Engineer: The target is the Co2+/Mg2+ efflux protein ApaG from Bacteroidota, possibly one domain of it: MPMTSDLSSKVTEGIRVNVRCTYVHDESSPRHHYFLFAYKISIINESPFPVQLLRRCWHITDGYGQKREVKGKGVIGKQPHIPPGQSHEYVSGVDFTGPIGRMQGHYIMKRTTDNSLLKVEIPPFVLCYPFLNN

The starting minibinder is: VRRVLRLIRKALRVIKRLAELEKRSSDDGELSEEEKQTGNEAFDELAREVKEEERKNPKVSPLARAFFLLVRAARRRFLVP

Predicted starting complex, target first:
């Protein structure tokens, strides 16, 4: 069975980060070097402590080796609190000039019980233009 | 040809609006999530229209190229992941 993307997953200090990505056909134009992808992230608190997502950091590499870094508060304008056993999920997008790219990075989270900080890793994942036939 | 030029002008208006909003922002020039979402949705709609016009008339491909270059630059400047 074909899958739209492989699941990438990584656990840091009981915080699981899952990523799936997909190519966005209707808004992309390969002939004009505009490859748009969407990615869905699930952050699952498998630890016994409540956490709050504070900041994000992305390292984005295209297929030609060009790199960019993105830092900011929260994800999609939010700094969610994630109690033990709960999760937070969001979708975002990224564009490349070529058919393949790579993203990796981390979140900075706070354990709200003692205000300690965590660097929670985002699993590296590849964004690849599919060959379009069913 | 005229339709794609109109779409490029619309994209330029979105860019001007984003620049104005960034200039007015008290949060170190950072656009709000709502402002970024509105900008992304506007560019996505325009991209679909440009692709349809190019499908109908392949001779507009150089203008479509200019449009996508413009949108990519705008996303990198204002609408980072």
């Amino acid at each position: 069975m074909p899958m739209t993307s492989d699941l990438s997953s990584k656990v840091t200090e009981g915080i699981r980060v899952n990523v799936r990505c997909t190519y966005v056909h209707d808004e992309s134009s390969p002939r004009h070097h505009y490859f748009l992808f969407a990615y869905k992230i699930s952050i699952i608190n498998e630890s016994p402590f409540p956490v709050q997502l504070l900041r994000r950091c992305w390292h984005i590499t295209d297929g030609y080796g060009q790199k960019r870094e993105v830092k900011g508060k929260g994800v999609i304008g939010k700094q969610p609190h994630i109690p033990p056993g709960q999760s937070h999920e969001y979708v975002s997008g990224v564009d490349f000039t070529g058919p393949i790219g790579r993203m990796q990075g981390h979140y900075i989270m706070k354990r709200t019980t003692d205000n300690s900080l965590l660097k929670v890793e985002i699993p590296p994942f590849v964004l690849c233009y599919p060959f379009l036939n069913n | 040809v005229r339709r794609v030029l109109r779409l490029i002008r619309k994209a330029l208006r979105v860019i001007k609006r984003l620049a104005e909003l960034e200039k007015r922002s008290s949060d170190d020039g950072e656009l709000s999530e709502e402002e970024k979402q509105t900008g992304n949705e506007a560019f996505d709609e325009l991209a679909r229209e440009v692709k349809e016009e190019e499908r109908k008339n392949p001779k507009v491909s150089p203008l479509a190229r200019a449009f996508f270059l413009l949108v990519r630059a705008a996303r990198r400047r204002f609408l980072v992941p």

Where do they meet?

Analyst: The binder's second and third helices lie against target residues H25 to Y34, mostly helix and loop. Its tail reaches strands bearing target R56, V70 and V94. Every structure and effect here is a prediction, with no binding measurements behind it.

Engineer: Binder K51, in helix 2, rests against target S28 and hydrogen-bonds to the backbone of H25 and S28. What does K51Y do?

Analyst: The calculation strongly disfavors it, and no reliable binding arrangement emerges. A rigid ring probably cannot reach those backbone groups as lysine's flexible, amine-tipped chain does.

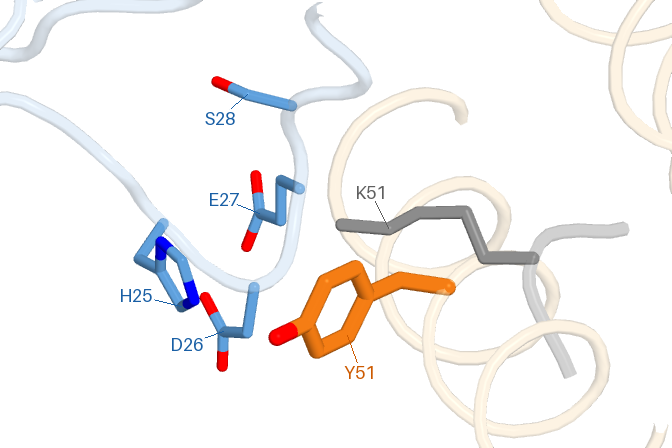
K51Y near target H25, D26, E27 and S28, with the old side chain gray, the new one orange and target residues blue. These views use one predicted model apiece and draw its polar contacts as dashes; some don't hold up in repeat predictions, and the text doesn't count them.

Engineer: What about S61Q in helix 3, where the serine only grazes target R31 and H32?

Analyst: It is predicted to impair binding severely, leaving the binder's placement uncertain. Such light contacts explain little, though glutamine may be too large here.

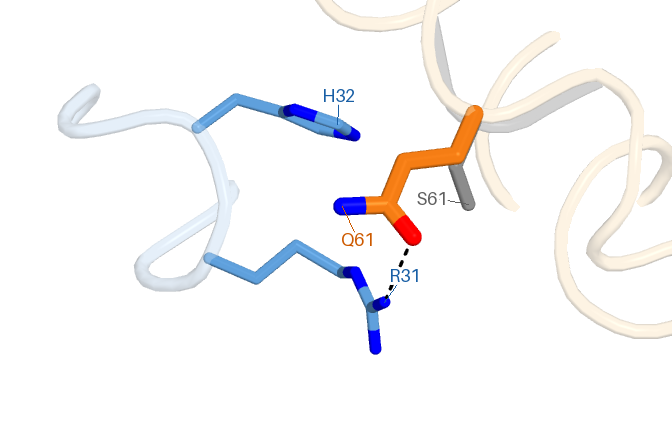
S61Q beside target R31 and H32.

Engineer: In the binder's tail, V80 leans on target V70. How does V80P fare?

Analyst: It is computed to be favorable and becomes the best design so far. Proline keeps the V70 contact, and binder D27 gains a salt bridge to target K73. The ring may steady the tail by restricting its backbone.

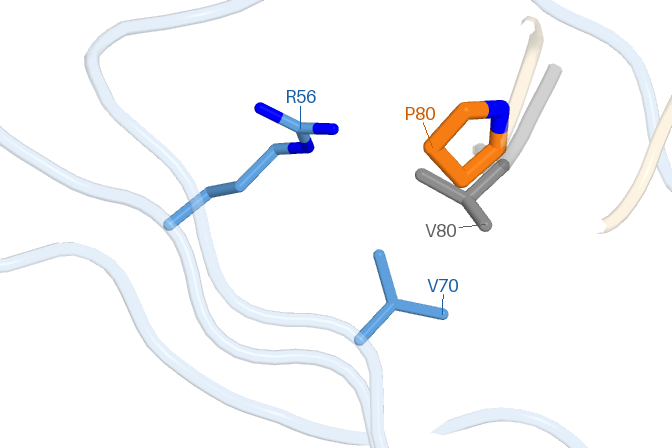
V80P with target R56 and V70.

Engineer: And if D27E lengthens that loop residue, now paired with target K73?

Analyst: The prediction is essentially unchanged, so D27 stays. Glutamate loses the bridge, while binder E54 gains packing against target R31. The bridge appears dispensable.

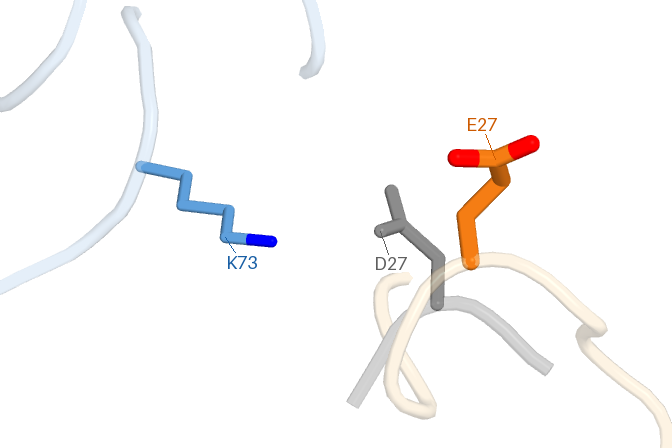
D27E near target K73.

Engineer: Binder D44, in helix 2, touches target E27, placing like charges together. What comes of D44N?

Analyst: It is computed to be neutral and is not kept. Asparagine retains the contact and hydrogen-bonds to E27, so removing the charge is apparently not enough.

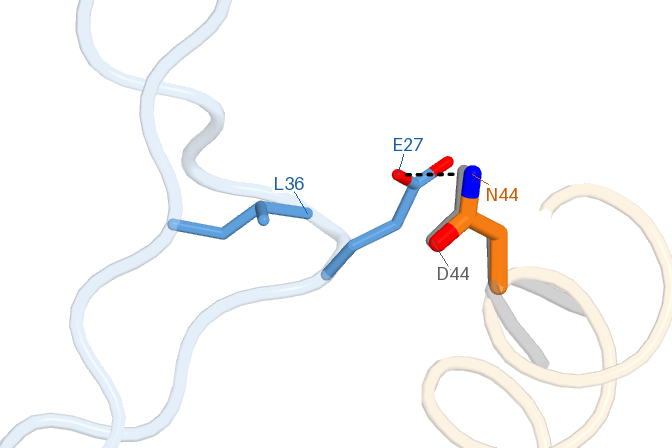
D44N with target E27 and L36.

Engineer: L5, in the binder's first helix, has no lasting contact with the target. What happens with L5R?

Analyst: The calculation favors it, and it joins V80P in the best design so far. Arginine makes no lasting contact either. Binder R75 gains contact with target L36, while binder R65 loses hydrogen bonds to target R31 and H32. These shifts do not clearly explain the gain.

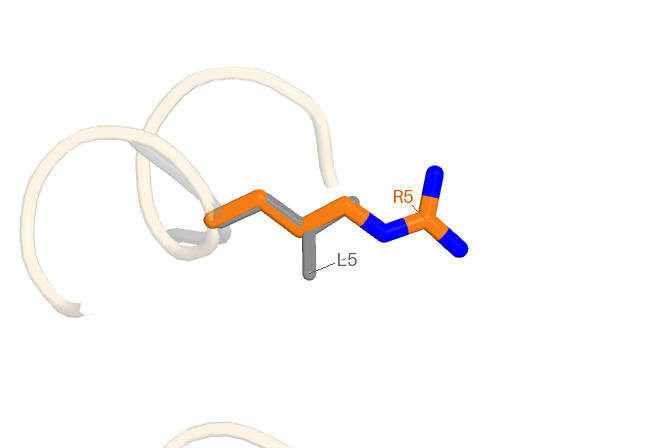
L5R, with no target residue close enough to draw.

Engineer: The binder's last residue, P81, nestles against target I60, V70, V94 and M103, with a backbone hydrogen bond to R56. How about P81L?

Analyst: That swap is computed to be highly unfavorable. Leucine keeps the hydrogen bond and trades M103 for target W58. Binder P80 loses target V70, and binder V71 loses target Y34. Proline's compact, constrained shape may seat the tail better.

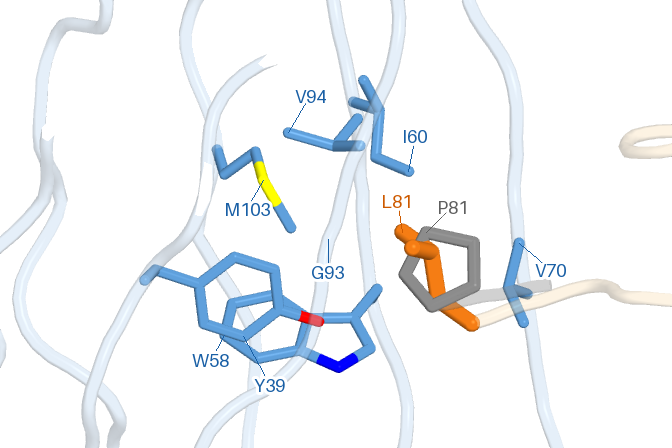
P81L among target W58, I60, V70, V94 and M103.

Engineer: Binder R48, in helix 2, lies against target D26 and E27 and forms a salt bridge with E27. What is the result of R48Y?

Analyst: Binding is predicted to be greatly impaired. Tyrosine retains only the D26 contact. An uncharged ring plausibly suits this acidic patch less well than arginine.

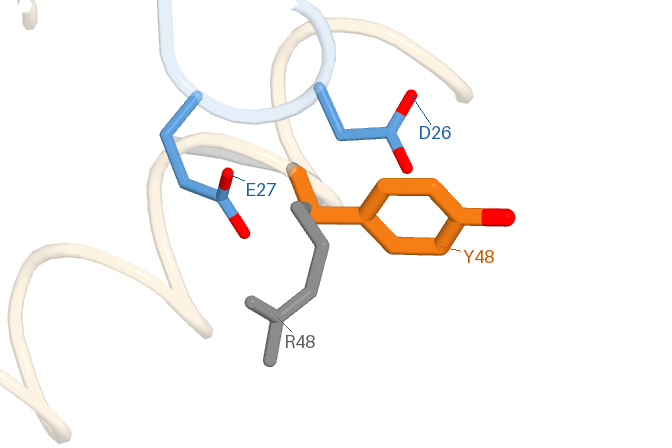
R48Y beside target D26 and E27.

Engineer: Back at binder P81, on its hydrophobic patch around target V94, what does P81V do?

Analyst: The calculation heavily disfavors this variant. Valine keeps the R56 bond and meets target Y39, W58, I60 and V94, but loses V70 and M103. Binder R75 also leaves target L36. Similar size seems no substitute for proline's ring.

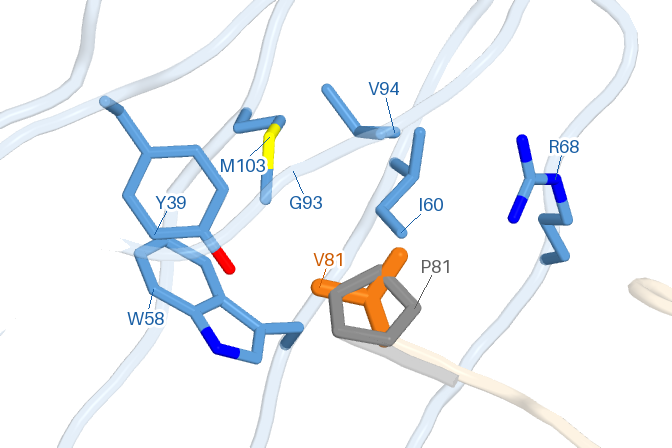
P81V among target Y39, W58, I60, V94 and M103.

Engineer: Binder F68, in helix 3, sits against target S29, H32 and Y34. And F68S?

Analyst: It is computed to be very unfavorable, with no dependable model of the complex. Serine presumably leaves a gap where the phenyl ring supported that target loop.

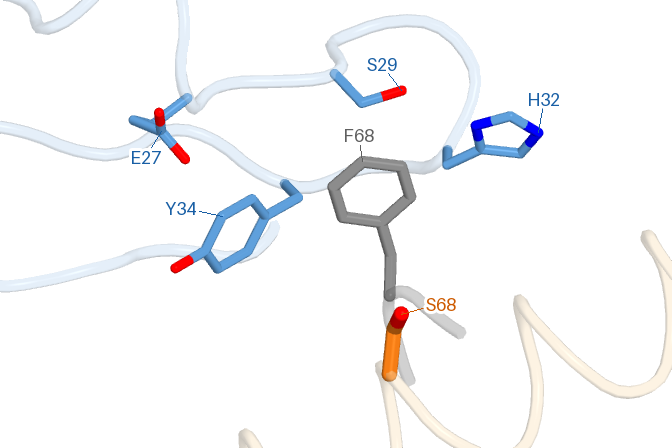
F68S with target S29, H32 and Y34.

Engineer: In helix 2, binder E33 contacts target I76 and K78 and pairs with the lysine's charge. How does E33F compare?

Analyst: Predicted binding stays about level, so E33 remains. Phenylalanine touches both residues without the salt bridge, suggesting that nonpolar contact serves about equally well.

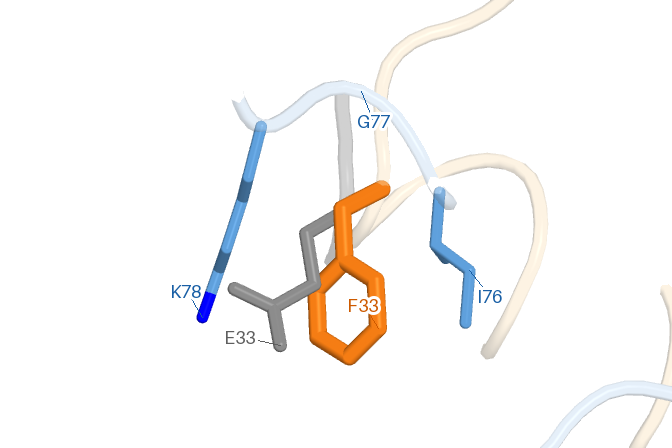
E33F beside target I76, G77 and K78.

Engineer: What about P81F, replacing the proline that touches target I60, V70, V94 and M103?

Analyst: A large impairment of binding is predicted. Phenylalanine keeps I60, V94 and the R56 bond, but exchanges V70 and M103 for target R68 and G93. Binder E33 also loses target K78. As with leucine and valine, hydrophobicity apparently cannot replace proline's geometry.

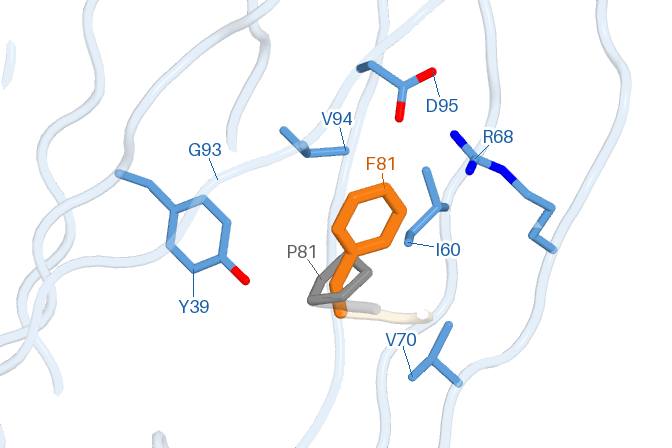
P81F among target I60, R68, V70, G93 and V94.

Engineer: Binder D44 still touches target E27. What does D44A give?

Analyst: It is predicted to improve binding and enters the best design so far, alongside L5R and V80P. Alanine keeps the contact, and binder R65 regains its bond to target R31's backbone. Binder V71 loses target Y34, and binder R48 loses E27, so that salt bridge seems optional here. Since asparagine made no difference, small size or helix preference may matter more than charge.

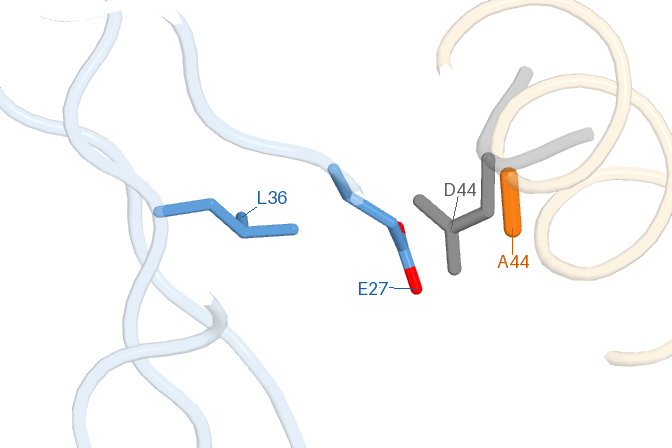
D44A with target E27 and L36.

Engineer: Binder F78, in helix 3, has no persistent target contact. What follows from F78I?

Analyst: The calculation is indifferent, and F78 stays. Isoleucine also stays clear of the target. Binder R48 recovers its bridge to target E27 while binder E33 loses its bridge to target K78, shifts that may offset each other.

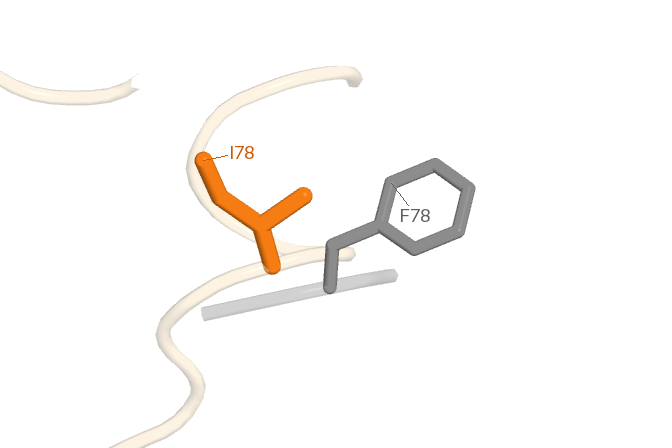
F78I, with no target residue near enough to show.

Engineer: Binder R75, in helix 3, hydrogen-bonds to target Y34 and touches L36. How does R75H come out?

Analyst: It is sharply disfavored by the calculation. Histidine only brushes target Y34 and D95, and binder E33 and A47 lose target K78 and E27, respectively. The shorter side chain probably lacks the necessary reach.

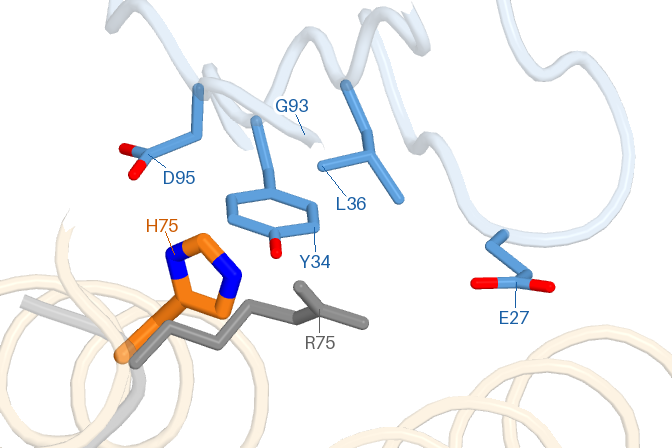
R75H near target Y34, L36 and D95.

Engineer: Binder D28, in a loop, hardly meets target K73. What does D28W change?

Analyst: It is computed to make little difference and is not adopted. Tryptophan spreads across target K73, G77, K78 and Q79, and binder R76 gains packing against target R68. Added contact need not improve predicted binding.

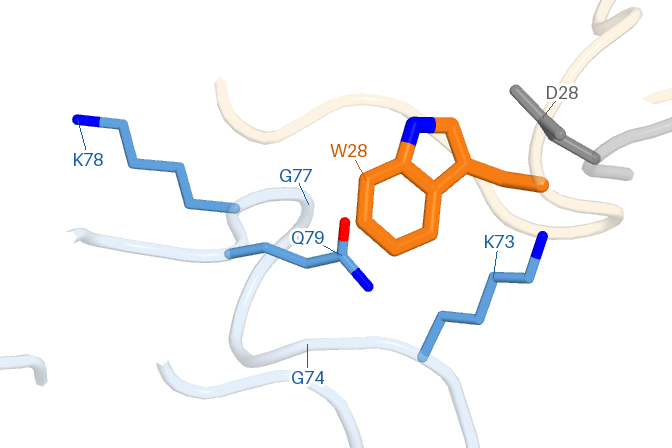
D28W with target K73, G77, K78 and Q79.

Engineer: Which design is best overall?

Analyst: The one carrying L5R, D44A and V80P, predicted to bind far better than the start, with a confidently modelled interface: VRRVRRLIRKALRVIKRLAELEKRSSDDGELSEEEKQTGNEAFAELAREVKEEERKNPKVSPLARAFFLLVRAARRRFLPP

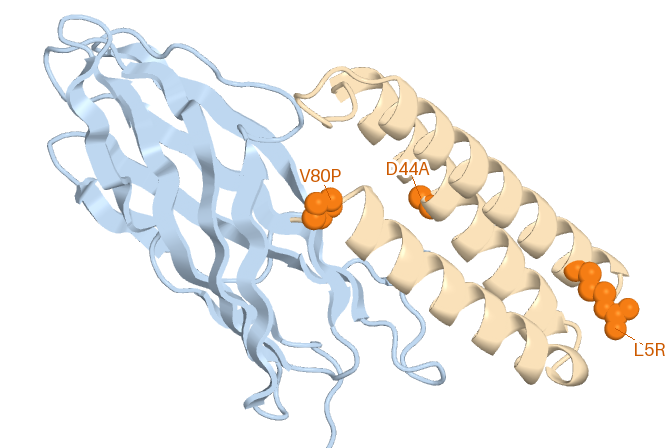
The final complex, with the target pale blue, the binder pale orange and side chains that differ from the start as orange spheres.

Engineer: What does this target want from a binder?

Analyst: The predictions favor long, positive side chains at binder K51, R48 and R75, facing the target's H25 and S28 backbone, acidic D26 and Y34, respectively. They favor aromatic F68 against target H32 and Y34, small residues at binder positions 44 and 61, and prolines at 80 and 81, the last meeting target I60, V70 and V94. Arginine is preferred to leucine at binder position 5, for unclear reasons.

Binder E54 and R65 also engage target R31 and H32, and binder R72 and R76 engage target D95, though no swap tests them. Binder positions 27, 28, 33 and 78 tolerate the swaps tried. The calculations argue against rings in place of binder R48, K51 or R75, glutamine at 61, serine at 68, and other hydrophobic residues in place of the terminal proline.